# Mutating a helical minibinder against EthD

The starting design was a 94-residue minibinder with three helices, the first two of which lay against a helical surface of its target, the ethyl tert-butyl ether degradation protein EthD from Hyphomicrobiales.

Target sequence: MIVRTAFFEGVVRPGNEAAFESLLEDTLIPLWRQFPGAEDVSVLRPTVMDDGAPTYALVLATRYPDLATMDRALSSDIREATREPSNILKSLFDGRVFHVTFNGDDLLAKAG

Starting binder: HVDEAFLFRLLREAFRLLRQLLEEHAQGGGNAQLQELIEATLRAIRGIMRRLQRYRRRRRRGGHRRHGSEEEVRSLARAVAEVIEQYQEYKNSQ

Predicted structure:
């Protein structure tokens, strides 16, 4: 299975916390729930971190059955609708956003 | 006719407007008129997204609320247009 993960590495700027949360909860999360072909969508917020780990404001993990399904989701109207609110979200925190696409195995799922 | 593509276009316009208002507000140092426009834009965005979600669910079941949905979408489009107009007036007065 394929997991595309967005890492929002950094911290929300002081004073921007309400705007960041409002944009996230009221606009982005509802759109992220609707990614075409996604089998799971997780919004991850750090709670406990090892020494030396980067600080993350947020991590978004989206699971797809294959790369072709992911590519169709990335070309969708839902994906296009996330562009501007994502740009706004980036402007509210000090850091960077990067993506990693993983090819993974679900160790608890029953194999075919 | 109101369809899913129109709702996505309206949503994109509303988010673009929100970005412009937030950028202007950051430069203007706490302007109450800009804050009101930001809040109105966020309300419109929430309404558009709720309507879009209902539209997508109805494609699975068949809808019974076509009349109310057209009026609701016109109201949302008017709300976005009003914020655009008021923002233009704000900019012309600066």
């Amino acid at each position: 299975m394929i997991v595309r993960t967005a890492f929002f590495e950094g911290v929300v700027r002081p004073g921007n916390e309400a705007a960041f949360e409002s944009l996230l909860e009221d606009t982005l999360i509802p759109l992220w729930r609707q990614f075409p072909g996604a089998e799971d969508v997780s919004v991850l917020r750090p709670t406990v971190m090892d020494d030396g780990a980067p600080t993350y404001a947020l991590v978004l993990a989206t699971r797809y059955p294959d790369l072709a399904t992911m590519d169709r989701a990335l070309s969708s109207d839902i994906r296009e609708a996330t562009r501007e609110p994502s740009n706004i979200l980036k402007s509210l925190f000090d850091g960077r956003v990067f993506h990693v696409t993983f090819n993974g195995d679900d160790l608890l799922a029953k194999a075919g | 006719h109101v369809d899913e593509a129109f709702l996505f276009r309206l949503l994109r316009e509303a988010f673009r407007l929100l970005r412009q208002l937030l950028e202007e507000h950051a430069q203007g140092g706490g302007n109450a008129q800009l804050q009101e426009l930001i809040e109105a834009t966020l309300r419109a965005i929430r309404g558009i997204m709720r309507r879009l979600q209902r539209y997508r669910r109805r494609r699975r079941r068949g809808g019974h609320r076509r009349h109310g949905s057209e009026e609701e979408v016109r109201s949302l489009a008017r709300a976005v247009a009003e914020v655009i107009e008021q923002y233009q007036e704000y900019k012309n007065s600066q």

On binder helix 1, Phe8 rested against target Asp77, Ile78 and Ala81, and Phe15 against target Thr27, Leu31 and Pro85. Leu18 and Arg19 met target Ile88, with Arg19 also forming a salt bridge to target Glu84. On helix 2, Ile45 touched target Thr27, and Met49 covered target Thr27, Pro30 and Leu31. Arg46 made a salt bridge to target Asp26, and Arg56 a hydrogen bond to target Gln34.

All structures and effects on binding here were computed, and none was measured. Each mutant was compared with its parent, meaning the best design up to that point.

## Arg46 to Lys

Arg46 to Lys likely made a tighter binder than the parent. Lysine kept the positive charge and stayed against target Asp26, but the salt bridge was gone, and binder Met49 lost touch with target Pro30. Those losses did not explain the gain, though they suggested that this salt bridge was dispensable. Lys46 was carried forward.

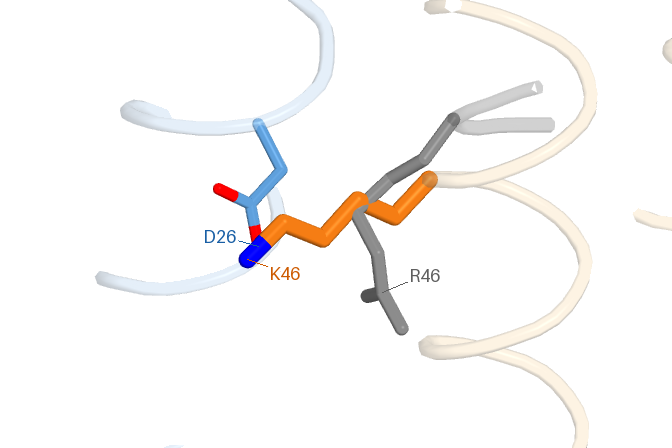
Arg46 to Lys beside target Asp26, with the old side chain in gray, the new one in orange and target residues in blue. These views use one predicted model apiece and draw its polar contacts as dashes; the text goes by what most predictions agree on, which may be fewer bonds.

## Leu22 to Ser

The modelled interface after Leu22 to Ser was far less stable. Binder Leu22, on helix 1, had rested against target Leu92, whereas the mutant could not be placed on the target reliably. Serine is small and polar, so it probably left that hydrophobic partner uncovered. The parent kept its leucine.

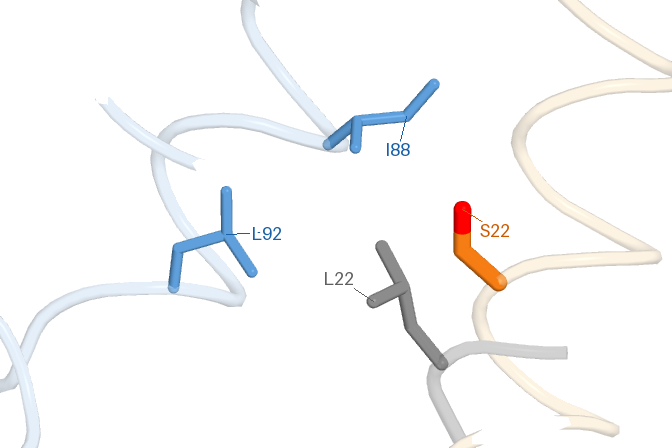
Binder Leu22 to Ser, shown with target Ile88 and Leu92.

## Met49 to Phe

The binder with Met49 to Phe was a weaker predicted hit than the parent. Methionine had lain across target Thr27 and Leu31, and with phenylalanine the binding geometry became uncertain. Both residues are hydrophobic, so shape was the likelier problem: a flexible chain can settle where a rigid ring cannot. Met49 stayed.

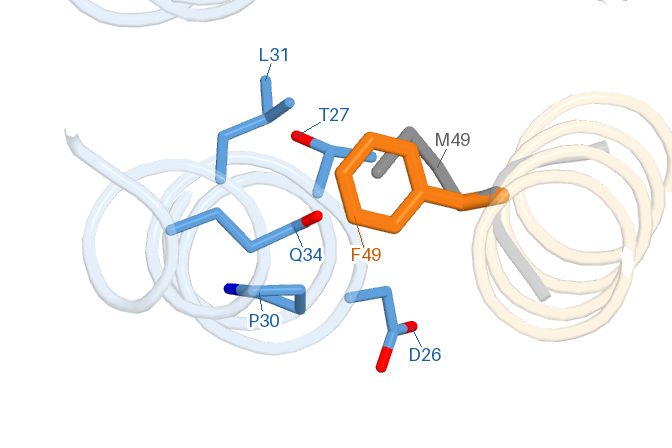
Binder Met49 to Phe, shown with target Asp26, Thr27, Pro30, Leu31 and Gln34.

## Gln53 to Met

Gln53 to Met improved predicted engagement of the target. On helix 2, glutamine had only grazed target Pro30 and Gln34, while methionine settled against both. Binder Leu42 also gained contact with target Ser22, although Arg56 lost its hydrogen bond to target Gln34.

Replacing a polar amide with a nonpolar thioether plausibly gave better cover to the proline ring and the aliphatic part of the target's glutamine. This mutant became the parent.

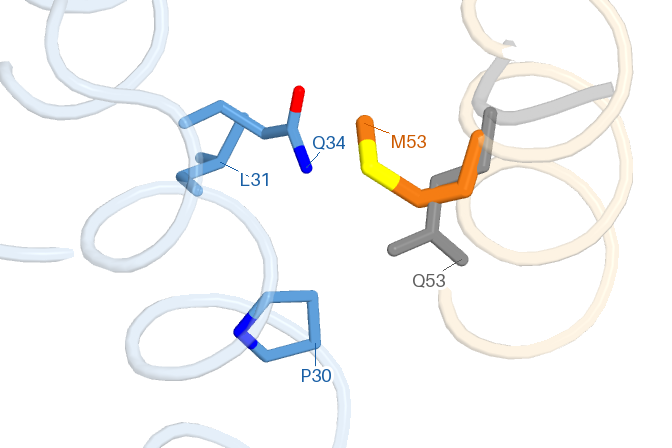
Binder Gln53 to Met, shown with target Pro30, Leu31 and Gln34.

## Phe15 to Leu, Arg16 to Lys, Leu18 to Tyr and Arg60 to Tyr

Together, these mutations were predicted to harm binding. On helix 1, Leu15 kept target Pro85 and Ile88 but gave up the phenylalanine's contacts with Thr27 and Glu84. Tyr18 kept target Ile88 but lost Leu23, and Lys16 brushed target Glu84 where arginine had made no lasting contact. On helix 2, Tyr60 lost the hydrogen bond from Arg60 to target Gln34.

Binder Met49 regained target Pro30, but Leu22 came away from target Leu92, and Leu42 from target Ala19 and Leu23. Thinner hydrophobic packing may have caused the decline, though no single mutation could be blamed. The set was dropped.

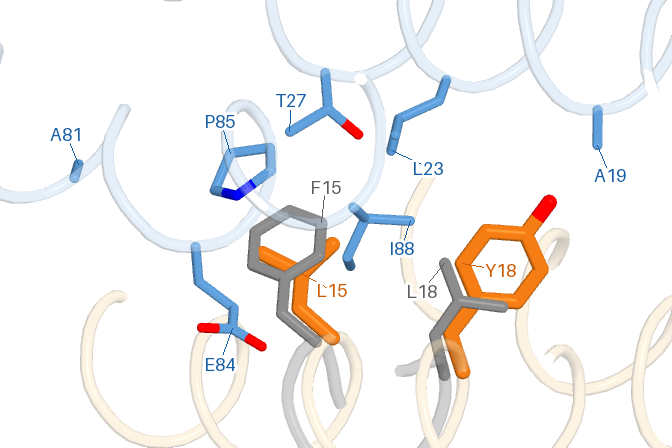
Binder Phe15 to Leu and Leu18 to Tyr, shown with target Ala19, Leu23, Thr27, Ala81, Glu84, Pro85 and Ile88.

## Phe8 to Ala, Leu18 to Gln, Met49 to Ala and Arg56 to His

Predicted affinity fell sharply with this combination, and no dependable binding arrangement emerged. In the parent, Phe8 had lightly touched target Ala81, Leu18 had met target Leu23 and Ile88, Met49 had covered target Thr27 and Leu31, and Arg56 had leaned on target Ile78. Shrinking side chains or making them polar on both helices probably removed too much nonpolar surface at once. None of the mutations was kept.

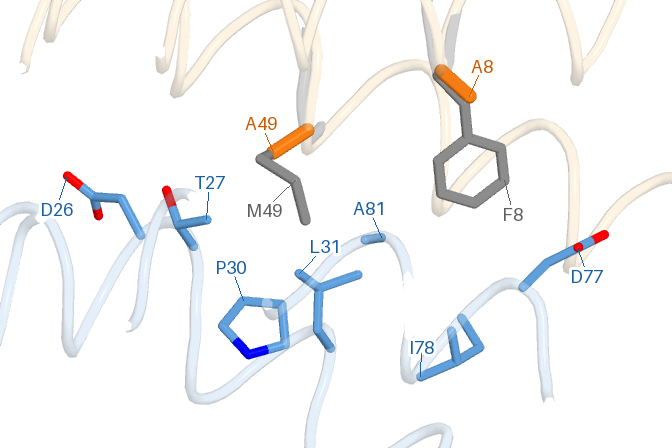
Binder Met49 to Ala and Phe8 to Ala, with the mutant laid onto the parent's pose beside target Asp26, Thr27, Pro30, Leu31, Asp77, Ile78 and Ala81.

## His67 to Arg

His67 to Arg likely left the binder neither tighter nor looser. This position lay in the loop after helix 2, and neither side chain made lasting contact with the target, so the added charge had no evident partner there. The parent was retained.

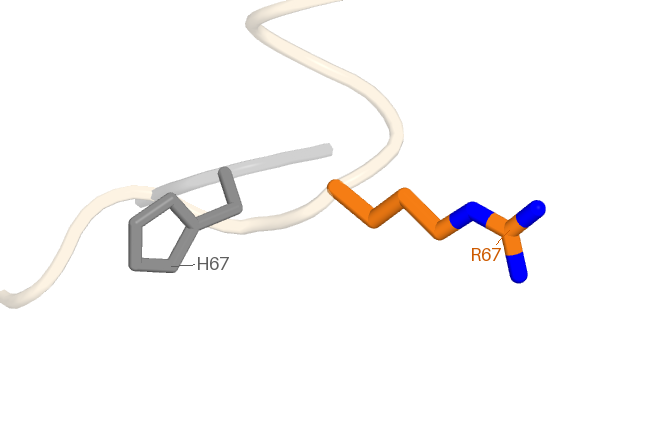
Binder His67 to Arg, with no target residue close enough to be drawn.

## Leu22 to Thr

After Leu22 to Thr, the modelled interface was less stable. Threonine lost the contact with target Leu92 and only skimmed target Ile88 and Ser91, while binder Leu42 parted from target Ser22. Its extra methyl group may explain why it fared less poorly than serine, but it still seemed too short and polar to replace leucine, which stayed.

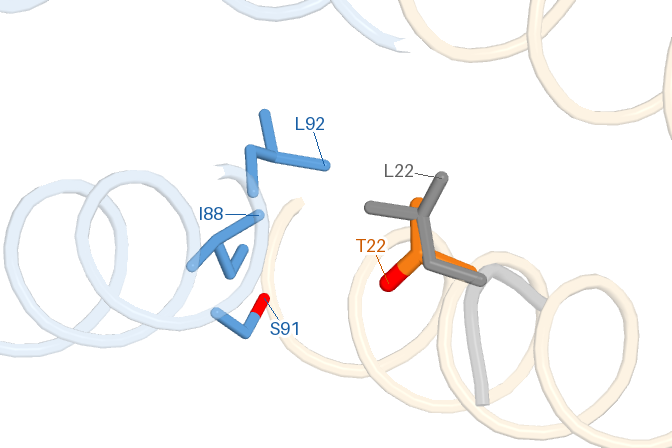
Binder Leu22 to Thr, shown with target Ile88, Ser91 and Leu92.

## Ile45 to Leu

The binder with Ile45 to Leu was a stronger predicted hit than the parent. Both isomers made only glancing contact with target Thr27, and the differences appeared nearby. Binder Phe15 gained target Leu23 and Met49 gained target Pro30, while Leu18 and Leu42 both lost target Leu23.

Leucine branches farther from the backbone and generally suits a helix better, so it may have helped its neighbours settle. That mixed exchange of contacts did not establish a cause. Leu45 was carried forward.

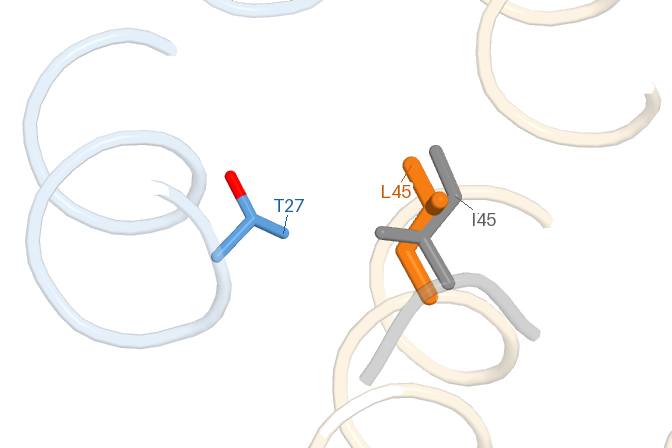
Binder Ile45 to Leu, shown with target Thr27.

## Phe8 to Ile, Phe15 to Tyr, Leu45 to Phe and Arg60 to Pro

This group reduced predicted target engagement, and the binder shifted position. Ile8 lost target Ala81, and Pro60 lost the hydrogen bond to target Gln34. Tyr15 left target Leu23, Thr27 and Pro85, kept Glu84 and Ile88, and hydrogen-bonded to Asn87. Phe45 reached target Leu23, Glu84, Pro85 and Ile88, much of the surface that Phe15 had occupied.

Binder Arg19 traded its salt bridge with target Glu84 for a hydrogen bond to Ser91. Lys46 gained a hydrogen bond to target Ser22 and contact with Leu23, while Leu42 lost target Ser22 and Met49 lost target Pro30. The new contacts apparently did not make up for the old arrangement, and the parent stood.

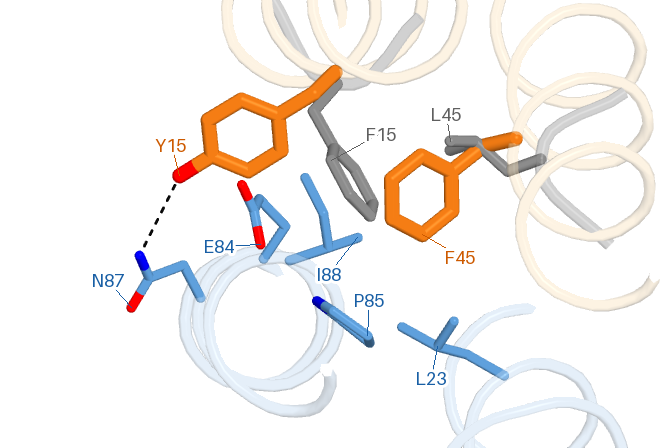
Binder Phe15 to Tyr and Leu45 to Phe, with the parent laid onto the mutant's pose beside target Leu23, Glu84, Pro85, Asn87 and Ile88.

## Phe15 to Pro

Phe15 to Pro was predicted to be very harmful to binding. Phenylalanine had spanned target Leu23, Thr27, Glu84, Pro85 and Ile88, of which proline retained only Glu84 and Pro85. Binder Phe8 picked up target Asp77 and Ile78, and Leu11 picked up target Leu31. Besides covering less surface, proline lacks the backbone NH needed for helical hydrogen bonding and may have distorted helix 1. It was not kept.

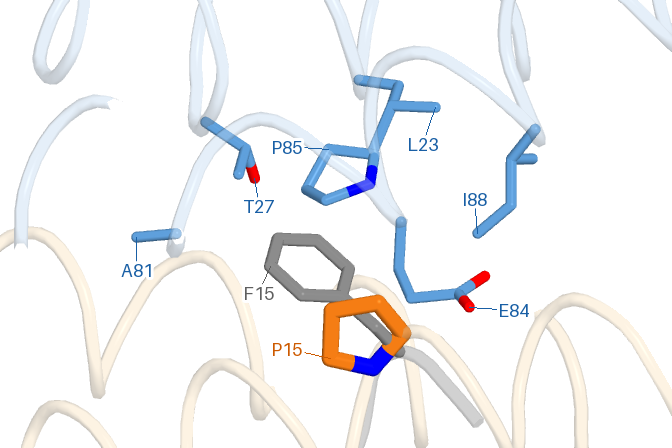
Binder Phe15 to Pro, shown with target Leu23, Thr27, Ala81, Glu84, Pro85 and Ile88.

## Leu45 to Phe

Computed affinity dropped steeply following Leu45 to Phe alone. Leucine had only brushed target Thr27, yet the mutant had no reliable placement on the target. The ring may have crowded binder Phe15, which would fit the earlier combination, where Phe45 took over much of that residue's surface in a shifted pose. Leu45 remained.

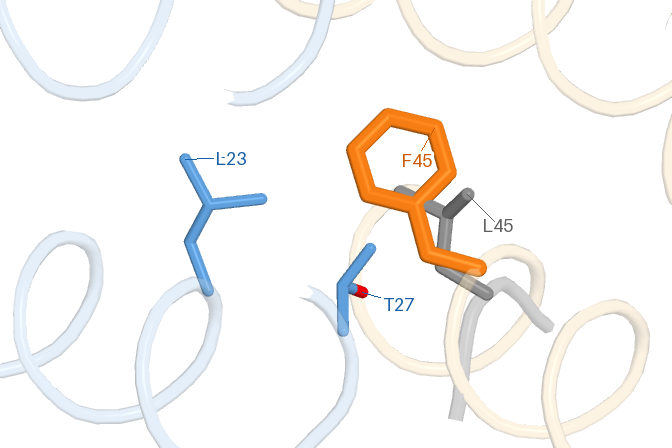
Binder Leu45 to Phe, shown with target Leu23 and Thr27.

## Leu22 to Tyr

Leu22 to Tyr likely made a much looser binder. Tyrosine lay against target Ile88 instead of Leu92. Binder Arg16 gained target Glu84 and Arg19 gained target Asn87, but Phe15 lost target Leu23, and Leu42 lost target Ala19 and Ser22. Taken with serine and threonine, this suggested that the site preferred a medium-sized aliphatic side chain able to meet target Leu92. The parent was unchanged.

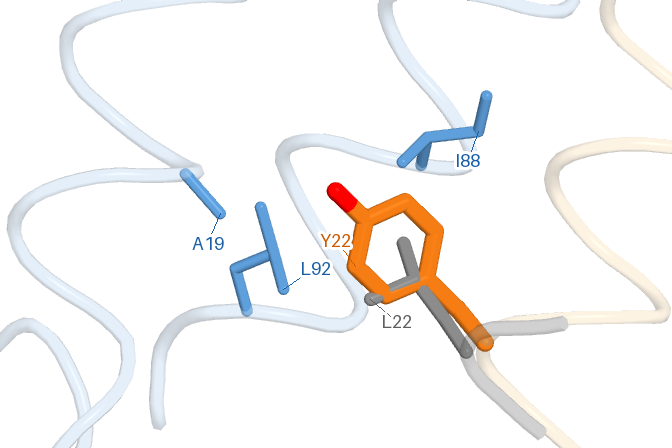
Binder Leu22 to Tyr, shown with target Ala19, Ile88 and Leu92.

## Phe15 to Leu

With Phe15 to Leu alone, the modelled interface was about as stable as before. Leucine held target Glu84, Pro85 and Ile88 while giving up Leu23 and Thr27, and binder Met49 lost target Pro30. A helix-friendly hydrophobic residue therefore seemed sufficient here, and this mutation alone did not account for the decline of the earlier group containing it. With no clear gain, Phe15 stayed.

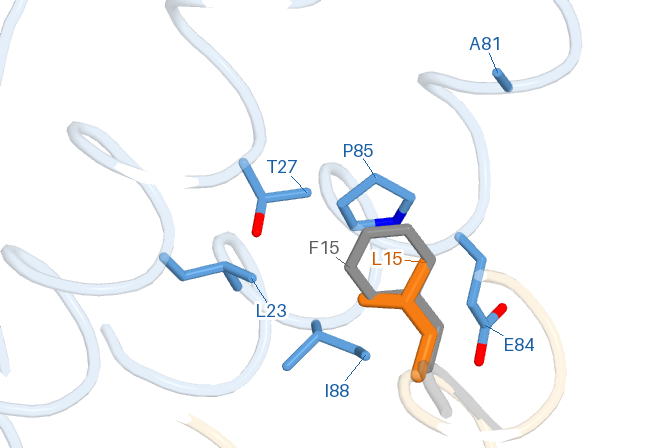
Binder Phe15 to Leu, shown with target Leu23, Thr27, Ala81, Glu84, Pro85 and Ile88.

## Val83 to Tyr

The binder with Val83 to Tyr was a predicted hit comparable to the parent. The position lay on helix 3, where neither valine nor the larger tyrosine consistently reached the target. The mutation was not adopted.

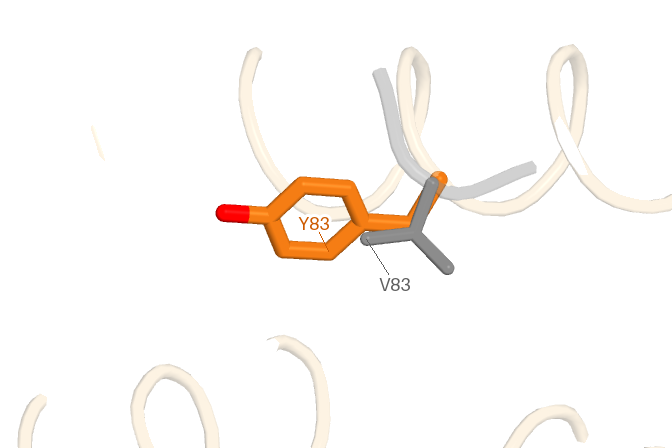
Binder Val83 to Tyr, with no target residue near enough to be drawn.

## Tyr90 to Phe

Tyr90 to Phe left predicted target engagement about the same. It removed a hydroxyl group from helix 3, and neither ring had a persistent partner on the target. The parent kept Tyr90.

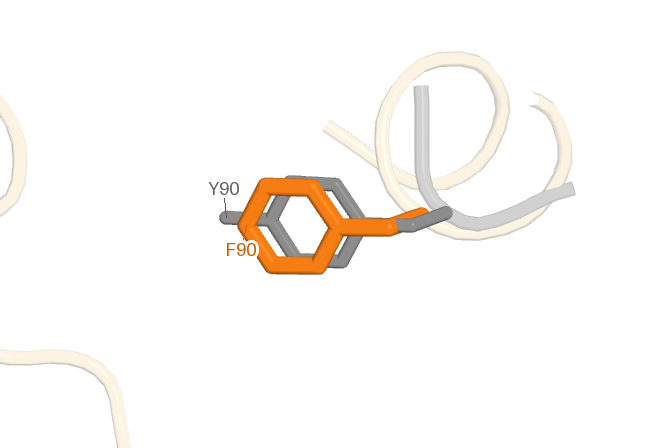
Binder Tyr90 to Phe, with no target residue close enough to appear.

## Phe8 to Trp, Gly63 to Leu, Ile84 to Thr and Tyr87 to Phe

This combination was predicted to benefit binding. Trp8 kept the phenylalanine's contact with target Ala81 and extended to Leu31, while binder Arg56 lost target Ile78. Binder positions 63, in the loop, and 84 and 87, on helix 3, made no lasting target contact before or after.

The larger indole ring offered a plausible explanation, but it was never tested alone, and the other mutations could have acted through the binder's fold. All were carried forward.

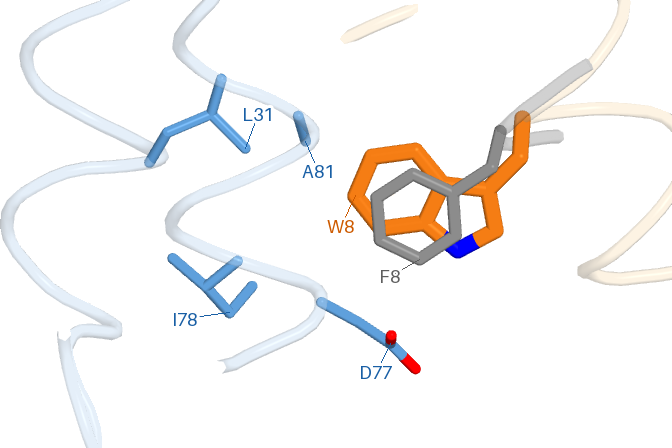
Binder Phe8 to Trp, shown with target Leu31, Asp77, Ile78 and Ala81.

## The resulting design

That mutant was the best overall, with a confidently modelled interface and far better predicted binding than the start. It carried Trp8, Leu45, Lys46, Met53, Leu63, Thr84 and Phe87.

Final binder: HVDEAFLWRLLREAFRLLRQLLEEHAQGGGNAQLQELIEATLRALKGIMRRLMRYRRRRRRGLHRRHGSEEEVRSLARAVAEVTEQFQEYKNSQ

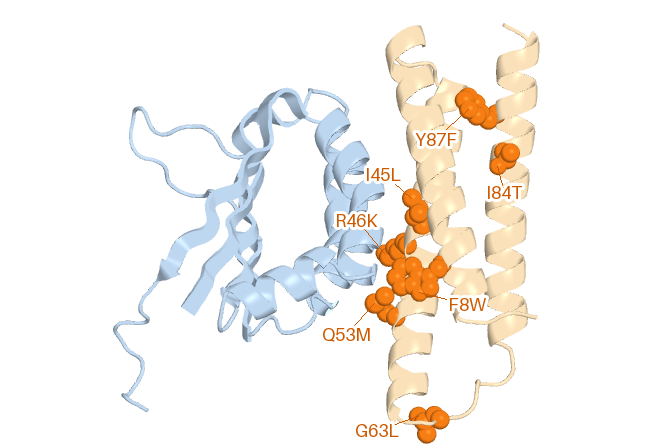
The whole final complex, with the target in pale blue, the binder in pale orange and side chains that differ from the start as orange spheres.

## What this target wants from a binder

The predictions favored a largely hydrophobic face built from two helices. On binder helix 1, they favored leucine at 22 against target Leu92, and phenylalanine or leucine at 15 over target Pro85 and Ile88. Trp8 reached target Leu31 and Ala81, Leu18 met target Ile88, and Arg19 paired with target Glu84, although none of these was tested alone.

On helix 2, they favored flexible methionines at 49 and 53, along target Thr27, Pro30, Leu31 and Gln34. Leucine was preferred at 45, and lysine at 46 beside target Asp26, even without a salt bridge. Leu42 covered target Ala19 and Ser22 but was never varied.

The predictions disfavored small polar residues or tyrosine at binder position 22, proline at 15, phenylalanine at 45 or 49, and stripping nonpolar surface from several positions at once. Single mutations in the loop and helix 3 made little difference. The computed interface seemed to depend most on hydrophobic side chains of the right size and shape.